Q: The target is a histidine phosphotransferase from Chlorobiales: MRIAQDMKKITVHVDAELQDIVPLFLENRRADVAKLTHAVQNGMLTEVYSIAHNLAGTGAGYGFEEISLIGRAMCDALKMNYLDALPPLISRLQTYLDAVEVVYRPSE
The starting binder is a nanobody: QVQLQESGGGLVQAGGSLRLSCAASGTTSNIALKGWYRQAPGKEREFVATITRRGAAIYADSVKGRFTISRDNAKNTVYLQMNSLKPEDTAVYYCAVLSRRNVDPFYWGQGTQVTVSS

Here is the predicted structure of the unmutated complex.
């Protein structure tokens, strides 16, 4: 029984009007975790910035404020040349995406 | 192809109000979400507000209670009413739209400058 894992679920309520869009948005974000992991491991900092900038700019607009916060933290880390912050931020993104459960509200 | 025209920016004293407008034209049938983002000098572009076609709205915490997003579907226009403006609201404000076919990236207009003097 994995009780600790179940208690980390994060419910995000989204208008049902967006139900045909949000799954693709989240799928793209899960692919971003793999791309970020690869880019950091290989010193591809321009690619890390490009992905982080997109996370920061788009997450909150769909209701996923945590994605935007993580993206902004990555951008800040890159600006400060604080690269040791990047792997924990990627892990935070993966954990969030694994924990998030979207609940759609009907809009009539 | 969607085209976005922002208007309503300007210079205002702290505590004042502005109303931004964004008219969308072109192929608008695929727009699911409209919103406002802003970019202050030296900072990343940040989310301000989004609204669905049916009127469901999301706001950044920093603007809740002061800003109101609304829409006029007949004019394909979204508005941002900004009250109780603060100097930290100074930024270029961008209209953004999300297409149902391409969720990544948002399409953005050229922006309108809002300057709040103390």
């Amino acid at each position: 029984m994995r009780i600790a894992q179940d208690m980390k679920k994060i419910t995000v309520h989204v208008d049902a009007e967006l139900q045909d869009i949000v799954p693709l948005f989240l799928e793209n974000r899960r692919a971003d975790v793999a791309k970020l992991t690869h880019a950091v491991q290989n010193g591809m900092l321009t690619e890390v910035y490009s992905i982080a900038h997109n996370l920061a700019g788009t997450g909150a607009g769909y209701g996923f404020e945590e994605i935007s916060l993580i993206g902004r933290a990555m951008c800040d880390a890159l600006k400060m040349n604080y690269l040791d912050a990047l792997p924990p931020l990627i892990s935070r993104l993966q954990t969030y995406l694994d924990a998030v459960e979207v609940v759609y509200r009907p809009s009539e | 192809q969607v085209q976005l025209q922002e208007s309503g920016g300007g210079l205002v004293q702290a505590g004042g109000s502005l109303r931004l407008s964004c008219a969308a034209s072109g192929t608008t049938s695929n727009i699911a979400l409209k919103g406002w983002y802003r970019q202050a000098p030296g900072k990343e572009r940040e989310f301000v507000a989004t609204i669905t076609r049916r009127g469901a709205a999301i706001y950044a915490d920093s603007v809740k209670g002061r800003f109101t997003i609304s829409r006029d579907n007949a004019k394909n226009t979204v508005y941002l009413q900004m009250n109780s403006l603060k100097p930290e609201d100074t930024a270029v404000y961008y209209c953004a739209v999300l297409s149902r076919r391409n969720v990544d990236p948002f399409y953005w207009g050229q922006g309108t400058q809002v300057t709040v003097s103390s």
Where does it sit?

A: On a mostly helical surface. All structures and outcomes here come from computation, not experiment, and numbering is sequential along each chain. The nanobody's CDR2 meets target D15, E17 and L18. CDR3 covers the nonpolar patch of target I21, L24, F25 and Y62, with salt bridges to D20 and R29. Framework residues lie against target G57, A60 and G61.

Q: With the start as the running best, what does A56F/I58T/F106L do?

A: It is predicted to bind worse. In CDR2, F56 keeps the contact with target D15 and adds target R105, while position 58 gives up only marginal contacts. In CDR3, L106 loses the ring's packing against target T58 and Y62, a plausible cost, though not isolated.

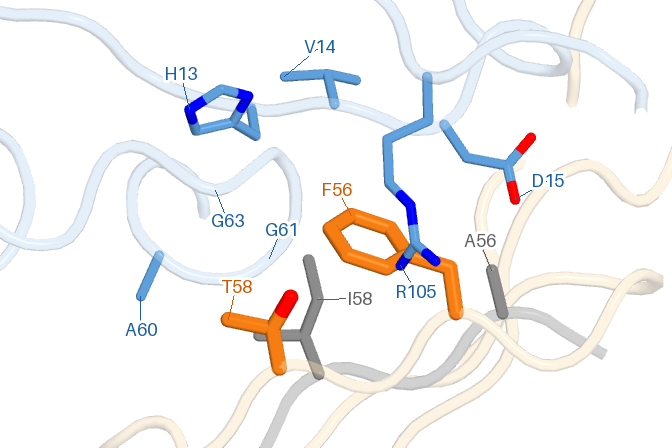
A56F and I58T near target D15, G61 and R105, with old side chains gray, new ones orange and target residues blue. Each close-up shows one of several predicted models, with close polar atoms joined by dashes; a bond that most other predictions lack is treated as absent in the text.

Q: And T52L/R54K/A56I, all in CDR2?

A: The modelled interaction gets much weaker. Originally, binder T52 and the R54 backbone hydrogen-bond to target E17, and binder A56 rests on target D15. The mutant cannot be placed reliably, so crowding by the larger residues at 52 and 56 is only a guess.

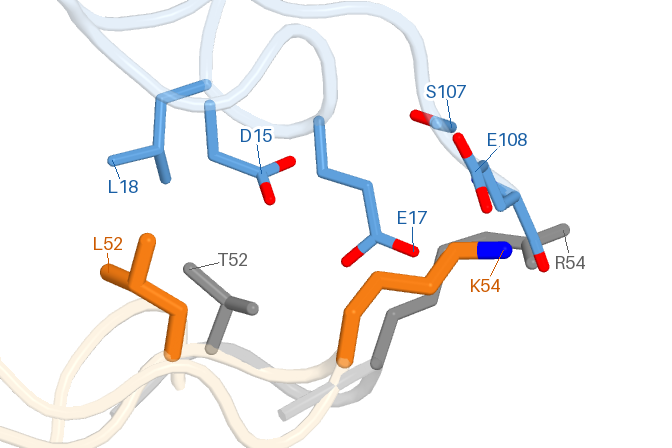
R54K and T52L beside target D15, E17 and L18.

Q: What about L33S/D104E?

A: The pair is computed to be unfavorable. L33 in CDR1 only grazes the target, and serine makes no lasting contact. In CDR3, E104 keeps the charge but loses the salt bridge to target R29, suggesting that length matters too. Binder T50 and V103 also lose packing against target G61 and I21, respectively.

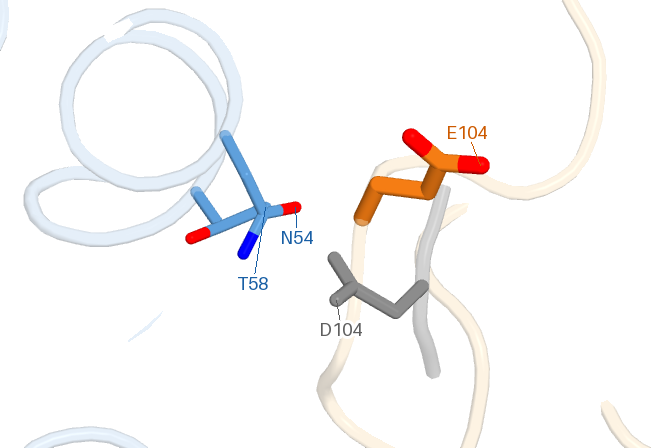
D104E near target N54 and T58, with the old binder laid onto the new pose.

Q: How does L98R/P105V fare?

A: Predicted binding is about the same. In CDR3, R98 still lies against target Y62, adding a hydrogen bond to it and contact with target T58. Position 105 loses a faint touch, and binder T50 stops packing against target G61. Gains and losses may cancel.

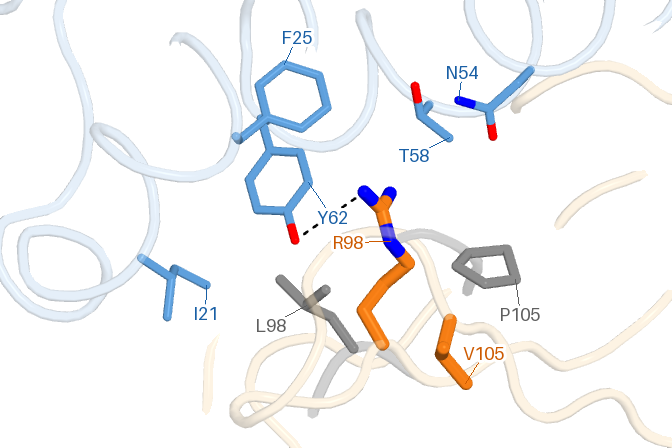
L98R and P105V with target N54, T58 and Y62.

Q: And T50N alone?

A: It is computed to be neutral. Asparagine, also small and polar, reproduces this CDR2 threonine's packing against target G61 and its hydrogen bond to that backbone.

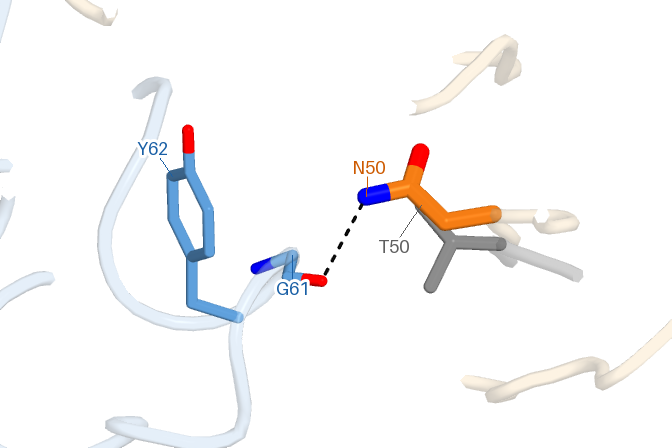
T50N beside target G61 and Y62.

Q: What happens with T52I/R100T/D104G?

A: This mutant is predicted to bind far worse. It removes the hydroxyl that bonds to target E17 and the CDR3 charges that pair with target D20 and R29. No dependable model of the complex emerges, and the three effects cannot be separated.

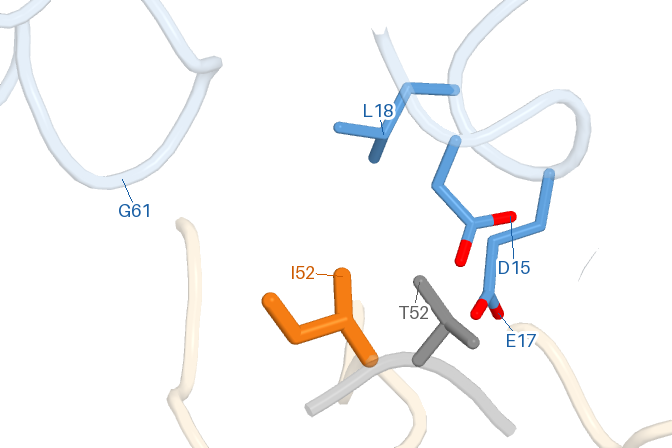
T52I among target D15, E17 and L18.

Q: And T50Q/T52R/L98M?

A: It is computed to be strongly unfavorable, with the binding position left uncertain. The original residues touch target G61, L18 and Y62, respectively. Longer, more flexible side chains may fit poorly there, especially against a glycine, where the binder approaches the backbone.

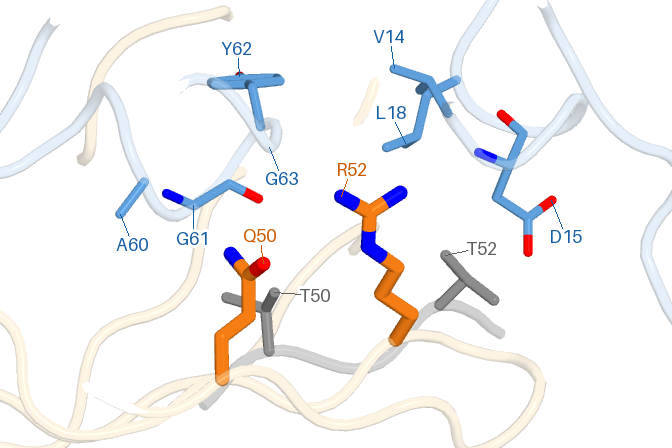
T52R and T50Q near target D15, L18, G61 and Y62.

Q: What does D104F do by itself?

A: The modelled interaction gets weaker. Phenylalanine loses the salt bridge to target R29 and finds no stable partner, while binder V103 comes off target I21 and L24. New contacts from binder S99 to target Y62 and binder F106 to target G57 do not compensate. The aspartate may help position CDR3.

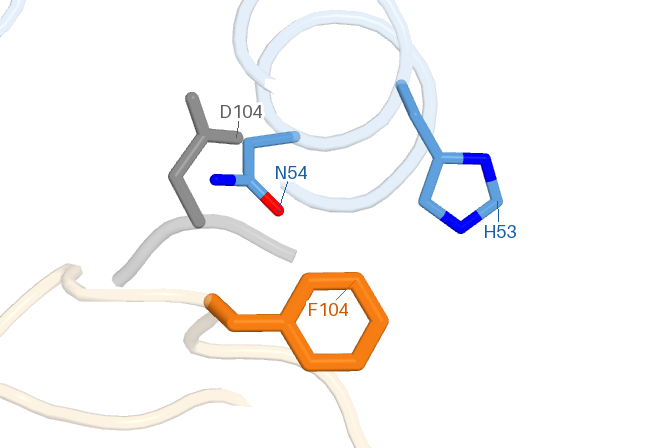
D104F near target H53 and N54, with the old binder laid onto the new pose.

Q: And R53K?

A: Predicted binding hardly changes. This CDR2 residue loses its salt bridge to target E17 but keeps its backbone hydrogen bond there, so the salt bridge seems dispensable.

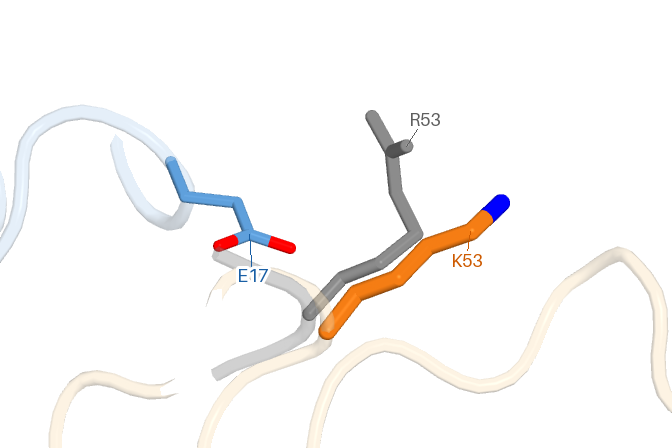
R53K beside target E17.

Q: What about L33Y/R53K/R54K?

A: The prediction is for much worse binding, with no trustworthy placement. Beforehand, binder L33 skims target L18 and G61, and both arginines bond to target E17 through their backbones. Since R53K alone is neutral, suspicion falls on the bulky tyrosine, R54K or the combination.

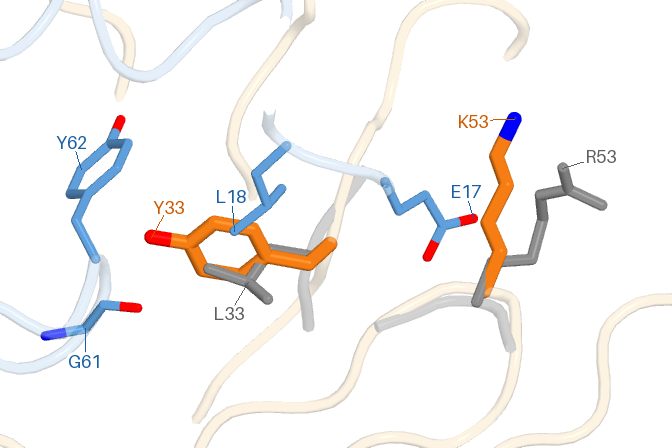
L33Y and R53K with target E17, L18, G61 and Y62.

Q: How does R53P/A56I/D104N compare?

A: It is computed to be unfavorable. Proline has no backbone NH to donate, and position 53 loses its bonds to target E17. Binder I56 keeps target D15 and adds S107. Binder N104 touches target N54 but holds R29 by a hydrogen bond instead of a salt bridge. Binder V103 again leaves target I21 and L24, and framework E44 loses its bond to target H53. Any of these losses could contribute.

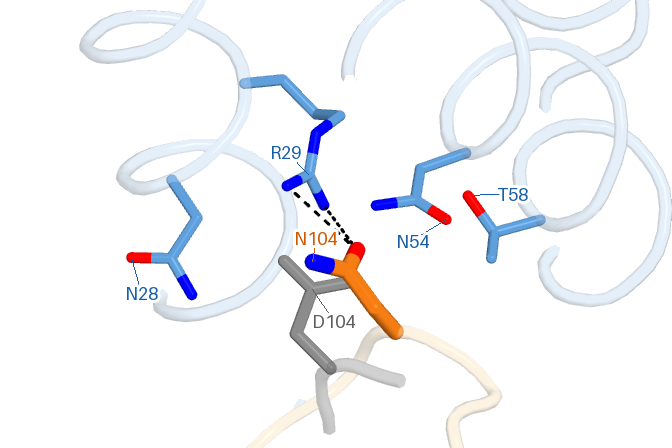
D104N among target N28, R29 and N54.

Q: And R53F/V103A/D104T?

A: The modelled interaction becomes far weaker. The mutations remove the charges facing target E17 and R29 and shorten the valine that covers target I21, L24 and F25. The resulting complex is too uncertain to show new contacts. The start remains the running best.

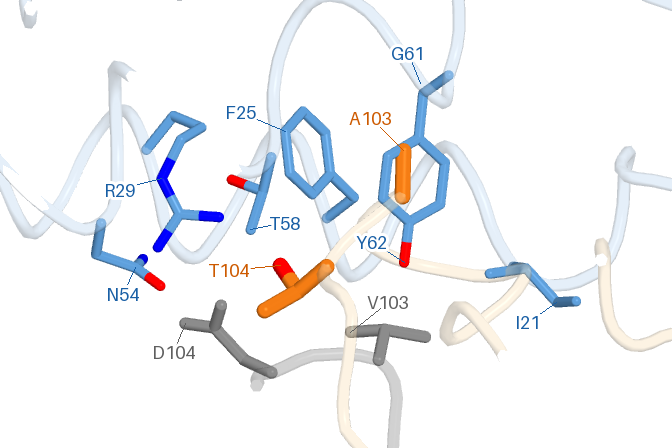
V103A and D104T near target I21, F25 and R29, with the mutant laid onto the earlier design's pose.

Q: What does T52V/L98F do?

A: It is predicted to bind better and becomes the running best. Valine, about threonine's size, trades the hydrogen bond to target E17 for packing and still touches D15 and L18. Binder F98 meets target Y62 as leucine does. A better nonpolar fit is plausible, but neither mutation can be credited alone.

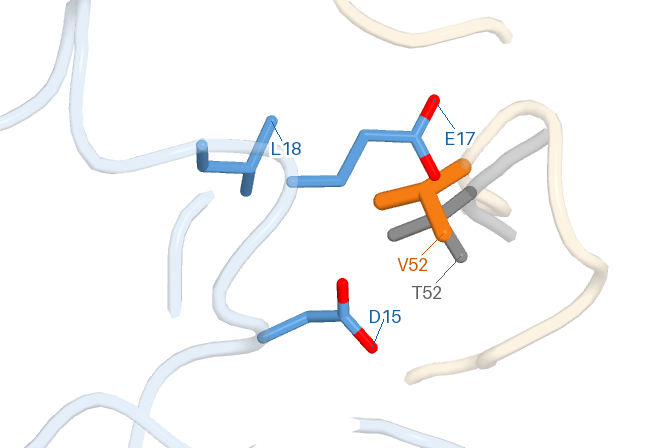
T52V against target D15, E17 and L18.

Q: And P105Q on that background?

A: The modelled interaction gets stronger, so this mutation is kept too. In the running best, the proline rests against target T58, whereas glutamine has no persistent contact. The gains are next door: binder D104 hydrogen-bonds to target N28 and binder F106 reaches target G57, although framework E44 loses its bond to target H53. Removing proline's constraint may let CDR3 settle better.

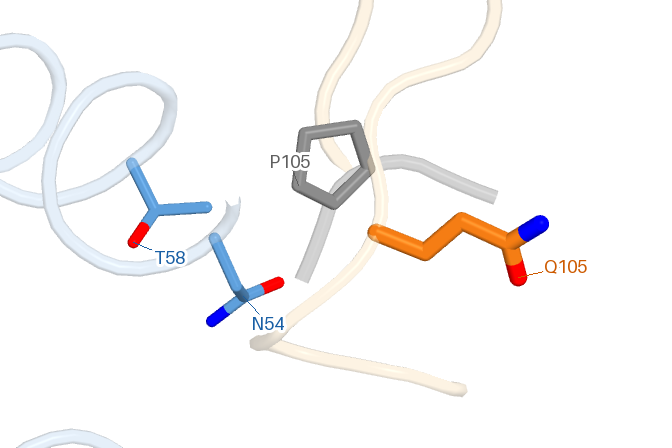
P105Q near target N54 and T58.

Q: What about adding R53K/D104M?

A: That is computed to be strongly unfavorable, and the running best stands. Binder K53 again keeps only the backbone bond to target E17. Methionine lies against target N28 and R29 without aspartate's hydrogen bond or salt bridge, and binder V103 loses its backbone bond to target Y62. With R53K neutral in the starting design, D104M is the likelier cause.

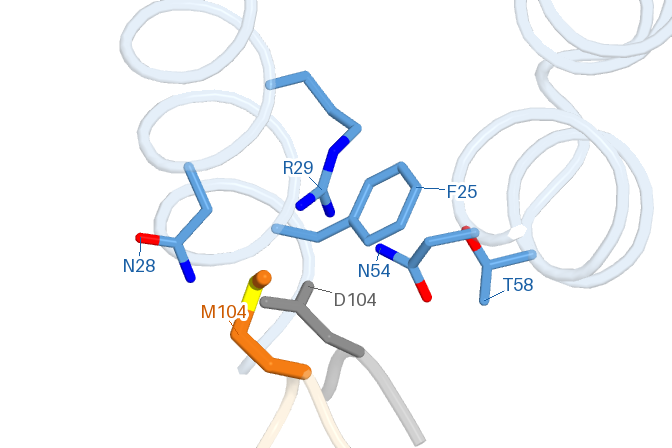
D104M among target F25, N28 and R29.

Q: And L33I/A56S/F98L?

A: This mutant is predicted to bind far better and becomes the running best. Binder S56 adds a hydrogen bond to target D15. Binder I33 keeps the contacts that L33 now makes with target L18 and Y62, and the restored L98 stays on target Y62. Framework Y37 gains a bond to the backbone of target G61, binder F106 shifts from target G57 to G61, and binder V103 loses target F25. The serine's bond may help, but its share is not isolated.

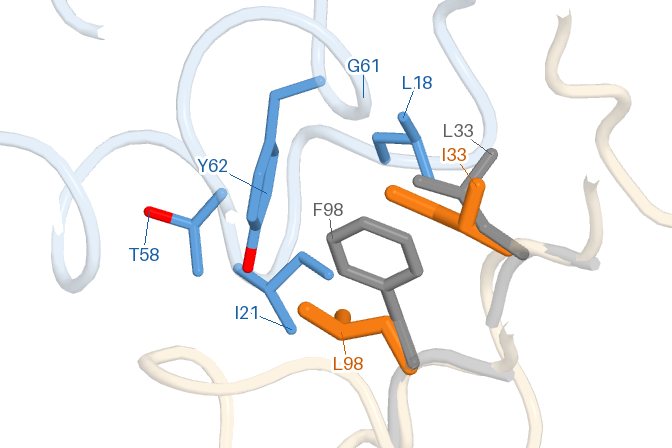
L33I and F98L near target L18, G61 and Y62.

Q: Which design is best overall?

A: The one carrying L33I/T52V/A56S/P105Q, predicted to bind far better than the start, with a confidently modelled interface: QVQLQESGGGLVQAGGSLRLSCAASGTTSNIAIKGWYRQAPGKEREFVATIVRRGSAIYADSVKGRFTISRDNAKNTVYLQMNSLKPEDTAVYYCAVLSRRNVDQFYWGQGTQVTVSS

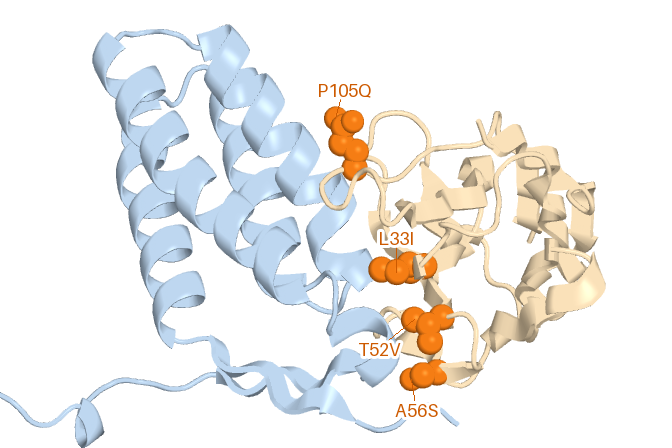
The whole final complex, with the target pale blue, the binder pale orange and side chains that differ from the start as orange spheres.

Q: So what does this target want from a binder?

A: At target D15, E17 and L18, the predictions favor compact residues: binder V52 for packing and S56 for a hydrogen bond, with the backbone at 53 and 54 holding target E17. Nonpolar binder I33, L98 and V103 cover target L18, I21, L24 and Y62, while binder Y37, F47, T50 and F106 lie along the helix from target G57 to G61. Binder R100 and D104 supply charges opposite target D20 and R29, and glutamine is favored over proline at binder position 105.

The predictions argue most consistently against replacing binder D104: every mutant lacking it fares worse, even with glutamate, though only D104F is a single mutation. Leucine, isoleucine or arginine at binder position 52, and lysine at 54, appear only in combinations predicted to bind far worse, so they deserve caution without individual blame.